# Antibody Fv variants against Clostridium phosphoglycerate mutase

Target, phosphoglycerate mutase from Clostridium: MNVGLIRHFKVDYRKSFFMTSKEFKNWEENYNISGVIRKDVELMGINWDKCYSSTLIRAITTAQHVYNDDIIQNDLIRETIIDPIFKSNLKLPYWFWAISGRIAWYFNHKSQQENKIITKEKAEKFVDLLLNEARKEGTENILIFTHGFFMYSLQKELKKRSFTGKLIYSPKNGILYLYKK

Starting Fv, numbered sequentially along each chain: VH: EVQLQESGPSLVKPSQTLSLTCSVTGDSITSNSWSWIRKFPGNKLEYMGYIKSNGKARYHPSLKSRISITRDTSKNQHYLQLSSVTTEDTATYYCANINLDYWGEGTLVTVSA VL: DIVLTQSPATLSVTPGDSVSLSCRASQSIFDLVHWYQQKSHESPRLLIKYASELMSGIPSRFSGSGSGTDFTLSINSVETEDFGMYFCQQHLKPLRTFGGGTKLEIK

Structure prediction before any mutation:
Amino acid sequence: MNVGLIRHFKVDYRKSFFMTSKEFKNWEENYNISGVIRKDVELMGINWDKCYSSTLIRAITTAQHVYNDDIIQNDLIRETIIDPIFKSNLKLPYWFWAISGRIAWYFNHKSQQENKIITKEKAEKFVDLLLNEARKEGTENILIFTHGFFMYSLQKELKKRSFTGKLIYSPKNGILYLYKK
Amino acid sequence: EVQLQESGPSLVKPSQTLSLTCSVTGDSITSNSWSWIRKFPGNKLEYMGYIKSNGKARYHPSLKSRISITRDTSKNQHYLQLSSVTTEDTATYYCANINLDYWGEGTLVTVSA
Amino acid sequence: DIVLTQSPATLSVTPGDSVSLSCRASQSIFDLVHWYQQKSHESPRLLIKYASELMSGIPSRFSGSGSGTDFTLSINSVETEDFGMYFCQQHLKPLRTFGGGTKLEIK
């Protein structure tokens, strides 16, 4: 059984390097509605029987460029929500808000509406759904379009379910990462 | 480089079954999905359907009751069958890959009594 | 079904003229449109994929633009070899659809 994970194409959106907490949150909203920069995707010569995508437009659009049949959208594989760790009018680097938010996520800090526990549950629930549907239909090869940060939680869950593959902390856009069982 | 070639009869009588073969070279038919398209007199193109890499086919709704797309993996060929033809099925028939960037040369099929 | 409406149906030009061909989709298809050229007694040839990406071996006088519902194929300085039919094709739904075509002919 093969599960292929692809991070959506690079988003065609220019962001400021320095942001207030409010600007960081608003940047994410504009990012979510922007188009993608297409590139060719290598699918390793595998016949992908079924395709799932996050419901965020950047993932849907990526999947539509790559996969030539029906795409099943699912909210569980959306990008992990990130919130600024505090409200401030100070203009801080975008990486400060991003890194501190993900550290806060790891420690289940109250600033984050989605914490590590919630993200793990989303990955568990999605893999349960995936394996159950694959068993019912006899599908062997499943392609999944998702996001850079969430993909790590999905990889960990797949490996917990005895899939073999590399743990990739910073997946490249439009690259297939293969997990076999 | 993928190459596709259509073959089959150029004349079919009304009510008969139109049967065409697409021969593929340069790629395995099990590693891709393959399409059938036809061009009517008057330059209208119609996408008829495709066969997936797993052998399952999907058809245009207007043709669903009379179309069949199948394959023979040992010959690296896929086939179009269109039953109960009328003169309105007179067209040039093309096979292509799913992305429609590789097309066969096409074969004209005339449906005439 | 996604309907693609091409205009004009026929375009009569002199070699050296620059032209624009229109394709309008009945719903947003993002950038998921391809453009094809078909000369007499030939199969369709893919010119442009994904609204604006010129295929290898296609002359640079061809270009594509647009997103959403409105798409344009442009030919800068038409050459005699460019006469023929031009089709747009939607790539959003697995059952593809084509526009009605534009005939580019010599004036």

All structures and binding outcomes here were computed, and none was tested by experiment.

## The contacts around Asn68 and their neighbors

Trial 1 made the replacement light R96N in the starting design, which served as the first template. Light Arg96, in CDR-L3, had hydrogen-bonded to target Asn68. Predicted binding was far weaker, and the template was kept. The variant could not be placed on the target with confidence. Asparagine can also form hydrogen bonds, so the loss of arginine's reach or charge was the likelier cause.

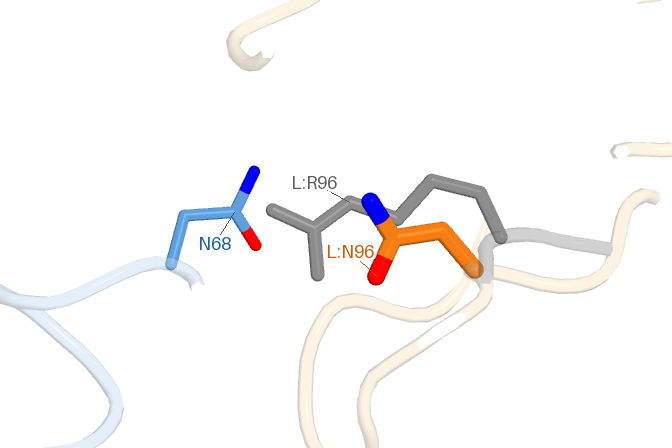
Light R96N beside target Asn68, with the old side chain in gray, the new one in orange and the target in blue. Here and below, any dashes link polar atoms that lie close in one sampled model; some don't hold up in repeat predictions, and the text doesn't count them.

Trial 2 combined heavy S33Y/light F30Y. Heavy Ser33, in CDR-H1, had made no consistent contact, while light Phe30, in CDR-L1, had rested against target Ile57. The pair outperformed the template in silico and took its place. Heavy Tyr33 packed against target Asn68, and light Tyr30 covered Thr61 as well as Ile57 on the target helix. The added packing may have outweighed the hydrogen bonds to Asn68 that heavy Asn99, light His91 and light Arg96 lost, though neither replacement could be credited alone.

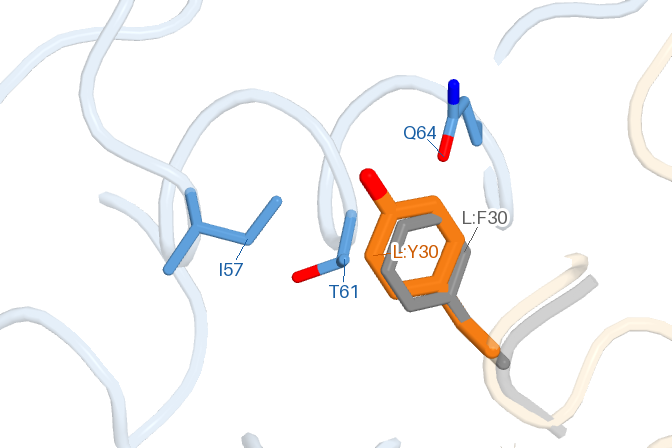
Light F30Y with target Ile57, Thr61 and Gln64.

Trial 3 tested heavy T30A in CDR-H1, where the threonine only grazed target Asn47. Predicted binding was essentially unchanged, so the template stayed. Alanine made no lasting contact, and the threonine side chain had apparently contributed little at this edge of the interface.

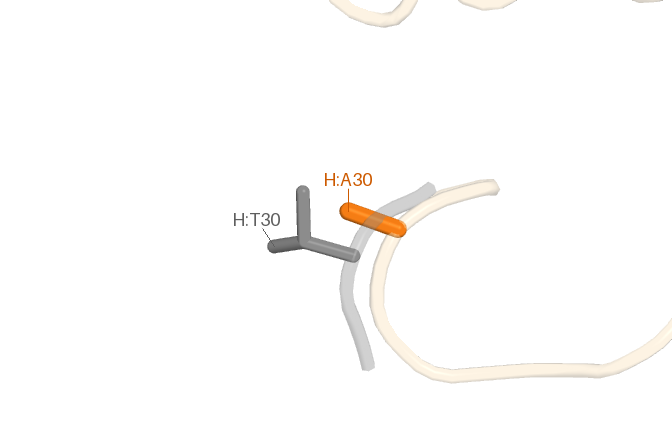
Heavy T30A, with no target residue near enough to be drawn.

## The light chain against Arg38 and the target helix

Trial 4 introduced light Y50K in CDR-L2. The tyrosine had lain against target Arg38 and His65. This variant was a much poorer predicted binder and was set aside. No reliable pose emerged. Lysine removed a flat aromatic surface suited to arginine and histidine side chains, and it probably also brought a repelling charge close to Arg38.

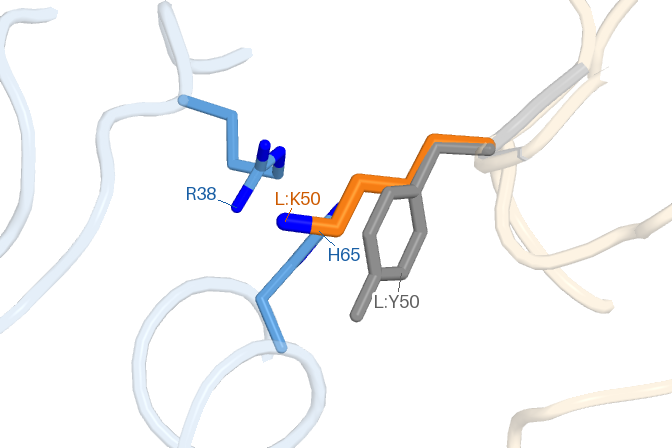
Light Y50K overlaid on the template's pose, with target Arg38 and His65.

In trial 5, light Y30S replaced the ring that packed against target Ile57 and Thr61. Predicted binding improved, and the variant became the template. Serine had no steady contact of its own, but light Arg96 regained its hydrogen bond to target Asn68. The smaller residue may have let the Fv settle differently in this background, although the contacts did not fully explain the gain.

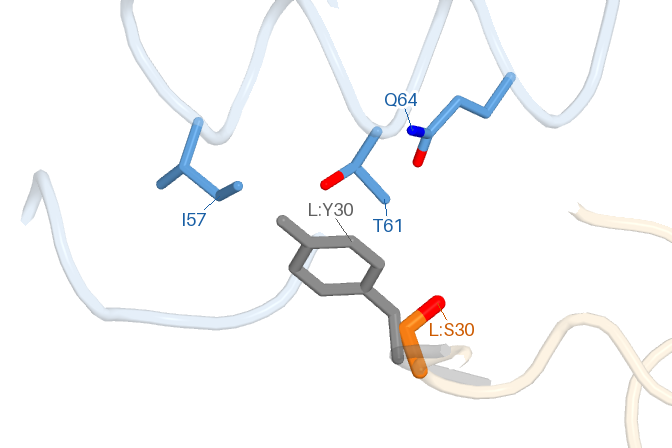
Light Y30S with target Ile57, Thr61 and Gln64.

## The loop residues Asn47 and Asn68

Trial 6 paired heavy S53T/light H91N. Heavy Ser53, in CDR-H2, had packed against target Asn47, and light His91, in CDR-L3, hydrogen-bonded to target Asn68 in the current template's model. Together they underperformed in silico, and neither was carried forward. Heavy Thr53 still met Asn47, whereas light Asn91 lost the bond to Asn68 and merely brushed target Gln64. Either replacement, or their combination, could have caused the decline.

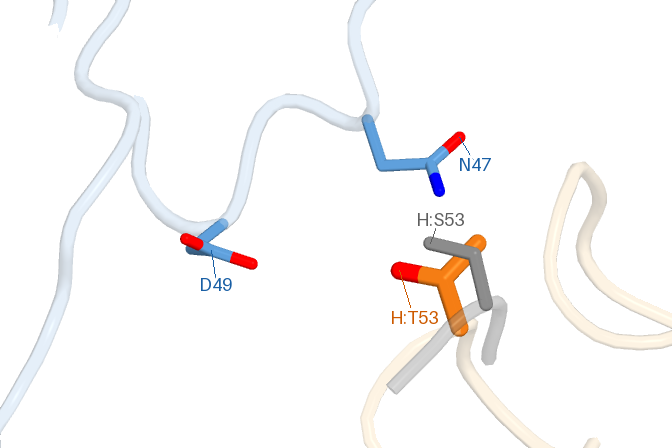
Heavy S53T with target Asn47 and Asp49.

Trial 7 took light H91N alone, again replacing the histidine bonded to target Asn68. Predicted binding stayed about level, and the template was retained. Asparagine held no stable contact, so the histidine's hydrogen bond seemed dispensable. By inference, the decline in trial 6 came from heavy S53T or from the pairing.

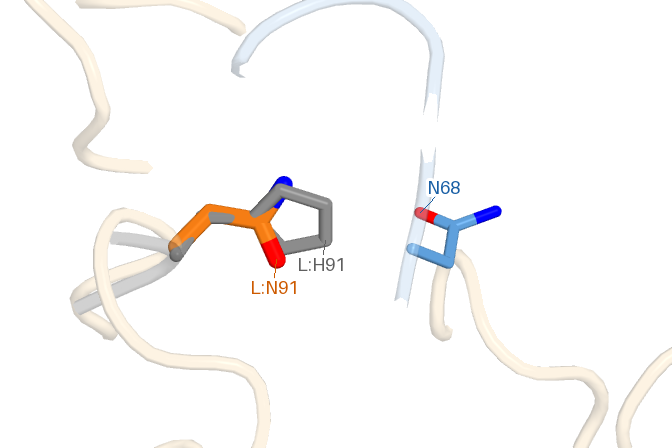
Light H91N with target Asn68.

## His65 and the surrounding polar surface

Trial 8 made light Y50H. Besides packing against target Arg38 and His65, the tyrosine had hydrogen-bonded to the His65 backbone. Predicted binding was reduced, so tyrosine stayed. Histidine kept the packing and hydrogen-bonded to Arg38, but lost the bond to His65. Light Asp31 gained a salt bridge to Arg38, and light Lys49 no longer sat close to that like charge. These favorable-looking changes were not enough, perhaps because the smaller ring could not match tyrosine's surface and reach.

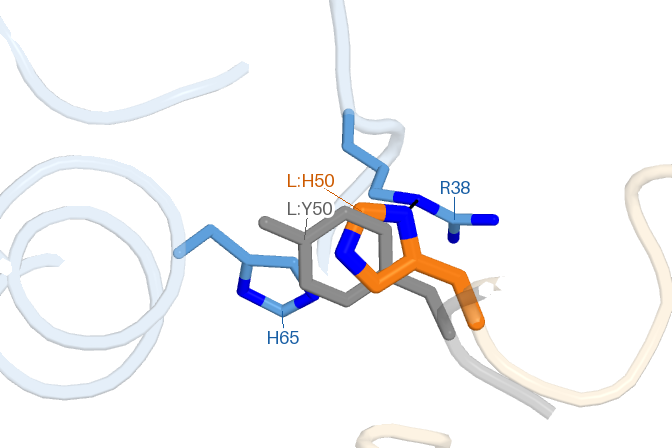
Light Y50H with target Arg38 and His65.

Trial 9 joined heavy S53T/N99K. Heavy Ser53 had touched target Asn47, and heavy Asn99, in CDR-H3, had hydrogen-bonded to target Asn68. The result was a better predicted binder, and both replacements entered the template. Heavy Thr53 now hydrogen-bonded to Asn47, while heavy Lys99 bonded to both Asn68 and the backbone of target His65. Lysine's length plausibly let its amine reach a backbone carbonyl near the end of the helix. Since heavy S53T had also appeared in an unfavorable pair, lysine was the likelier contributor, but it was never tested alone.

The surrounding contacts shifted too. Light Asp31 traded its hydrogen bond to His65 for a salt bridge to target Arg38, light Tyr50 hydrogen-bonded to His65, and light Pro94 reached target Asp70. Light Leu32 lost its contact with His65, and heavy Thr30 lost a backbone hydrogen bond to Asn47.

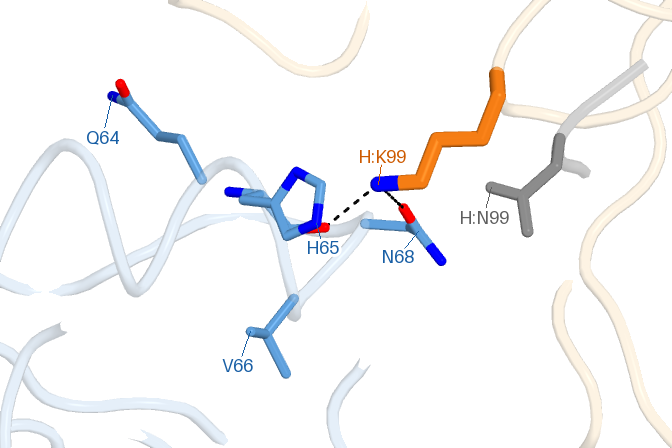
Heavy N99K with target Gln64, His65, Val66 and Asn68.

Trial 10 applied light H91N to this template, in which the histidine made only glancing contact with target Gln64. Predicted binding was stronger, and the replacement was adopted. Asparagine likewise just skimmed Gln64, but heavy Tyr33 gained packing against target Asp69. The benefit may have been indirect, with a smaller side chain letting nearby loops settle. The same replacement had been neutral in trial 7, so its value evidently depended on the background.

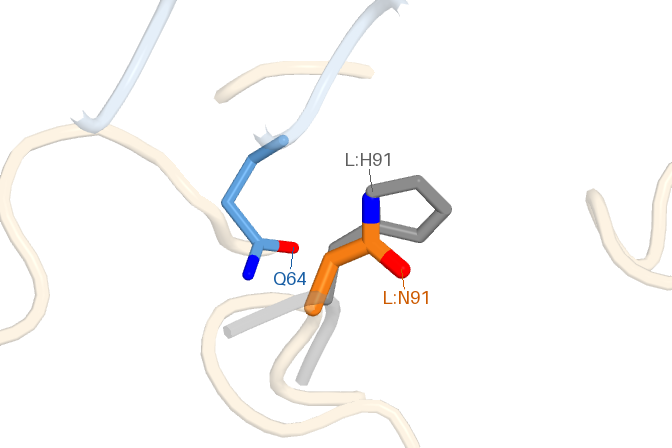
Light H91N with target Gln64.

Trial 11 tried light Y50Q, replacing the tyrosine that packed against target Arg38 and His65 and hydrogen-bonded to the latter. Predicted binding fell sharply, leaving the template as it was. The model gave no trustworthy pose. Glutamine is uncharged, so repulsion could not account for every loss at this position. An aromatic ring seemed to be the key feature: histidine had preserved the pose, while lysine and glutamine had not.

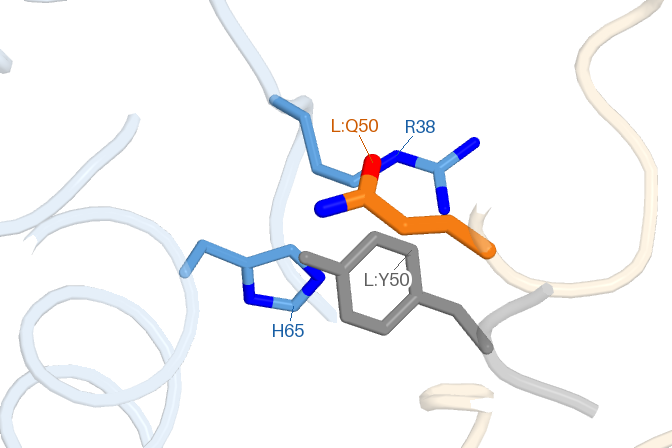
Light Y50Q with target Arg38 and His65.

## The acidic pair Asp69 and Asp70, and the adjoining helix

Trial 12 combined heavy Y50W/light L32M. Heavy Tyr50, in CDR-H2, had packed against and hydrogen-bonded to target Asp69, and light Leu32, in CDR-L1, had rested on target Thr61 and Gln64. The variant underperformed badly in silico and was dropped. Its placement on the target was uncertain. Tryptophan is bulkier and lacks the hydroxyl suited to aspartate, while flexible methionine may have fitted the helix less snugly than leucine. The trial could not separate these effects.

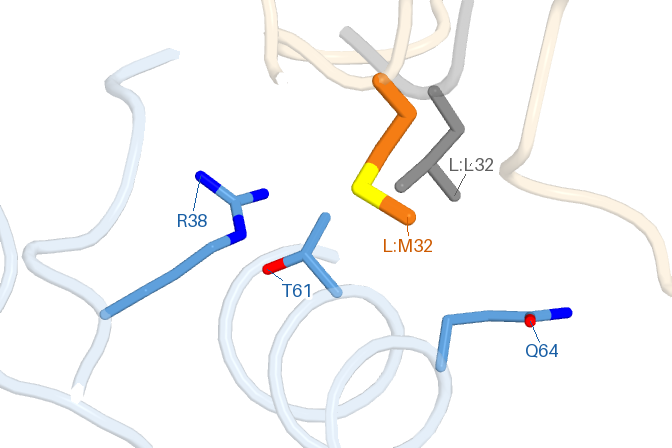
Light L32M with target Arg38, Thr61 and Gln64.

Trial 13 made heavy R58K in CDR-H2, where arginine formed salt bridges with target Asp69 and Asp70. Predicted binding was little changed, and the template kept arginine. Lysine preserved the salt bridges and also packed against Asp69, suggesting that either long, positive side chain could serve.

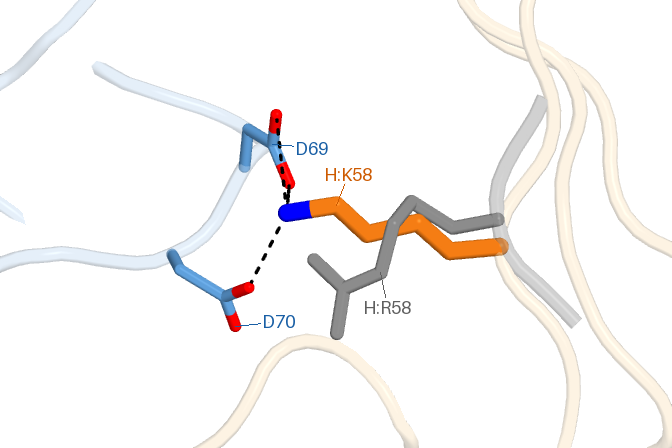
Heavy R58K with target Asp69 and Asp70.

Trial 14 tested heavy R58L, replacing the same partner of target Asp69 and Asp70. This replacement was predicted to diminish binding greatly and was not kept. No dependable pose was found. Leucine offered the carboxylates neither a countercharge nor a hydrogen bond, which, together with the tolerance of lysine, pointed to positive charge as the requirement.

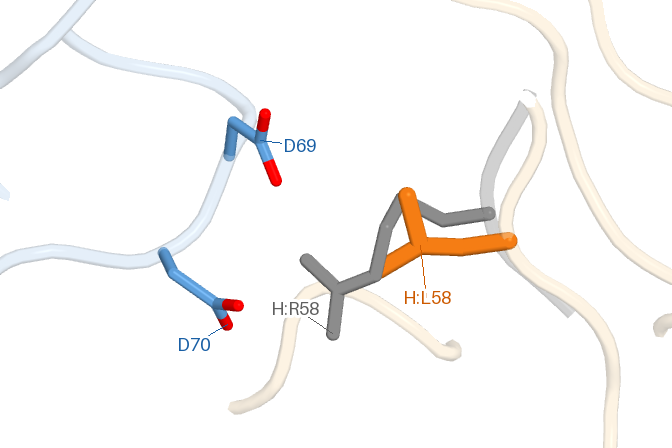
Heavy R58L with target Asp69 and Asp70.

Trial 15 introduced light S30Y. In this template, the serine had come to rest against target Ile57. Tyrosine was predicted to boost binding and was carried forward. Its ring spread across target Ile57, Ile60 and Thr61, a largely nonpolar stretch of helix. The opposite replacement had helped in trial 5, but heavy S53T/N99K and light H91N had been added since. They may have positioned the Fv so that the ring fitted better, now reaching Ile60.

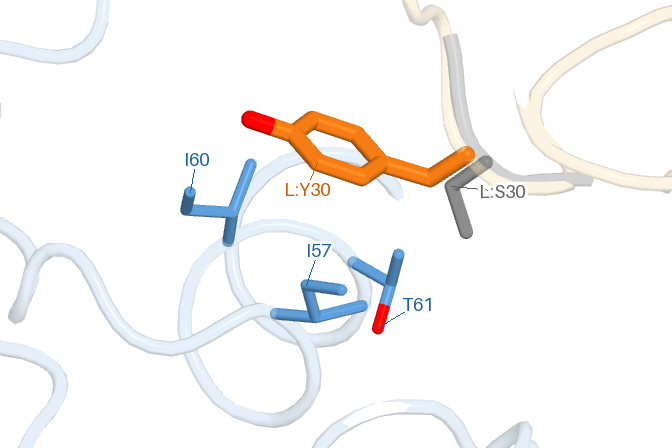
Light S30Y with target Ile57, Ile60 and Thr61.

## The interface as a whole

The best design came from trial 15 and carried heavy S33Y/S53T/N99K and light F30Y/H91N. It was a far better predicted binder than the starting Fv, with a confidently modeled interface.

Final Fv: VH: EVQLQESGPSLVKPSQTLSLTCSVTGDSITSNYWSWIRKFPGNKLEYMGYIKTNGKARYHPSLKSRISITRDTSKNQHYLQLSSVTTEDTATYYCANIKLDYWGEGTLVTVSA VL: DIVLTQSPATLSVTPGDSVSLSCRASQSIYDLVHWYQQKSHESPRLLIKYASELMSGIPSRFSGSGSGTDFTLSINSVETEDFGMYFCQQNLKPLRTFGGGTKLEIK

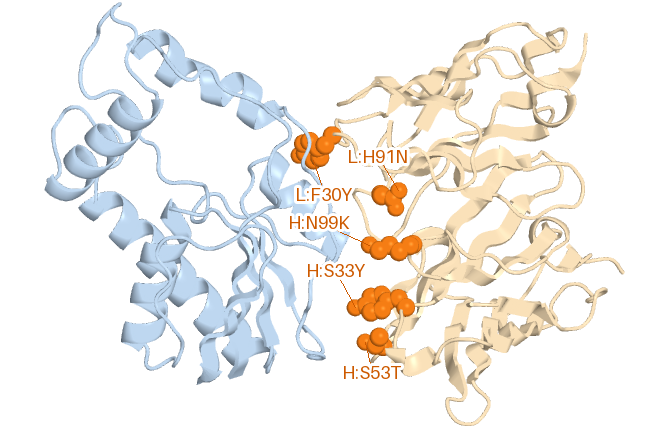
The whole final complex, with the target in pale blue, the binder in pale orange and side chains that differ from the start as orange spheres.

The predictions favored positive charge facing target Asp69 and Asp70: arginine or lysine at heavy 58, supported by heavy Lys52 and the hydrogen bond from heavy Tyr50. They also favored tyrosine at light 50 against target Arg38 and His65, with light Asp31 countering the arginine's charge. Around target Asn68, the best design used packing from heavy Tyr33 and Ile98 and the long hydrogen-bond donor heavy Lys99, while heavy Thr53 bonded to target Asn47.

On the helix, the models favored light Leu32 against target Thr61 and Gln64. Tyrosine at light 30 and asparagine at light 91, whose backbone bonded to Gln64 in the final model, helped only in certain backgrounds, so such replacements merit retesting after other changes. Heavy 30 tolerated alanine.

The predictions argued against smaller or nonaromatic residues at light 50, an uncharged hydrophobe at heavy 58, and the pair heavy Y50W/light L32M. They also disfavored shortening light Arg96 to asparagine, even though that arginine's hydrogen bond to Asn68 came and went between models.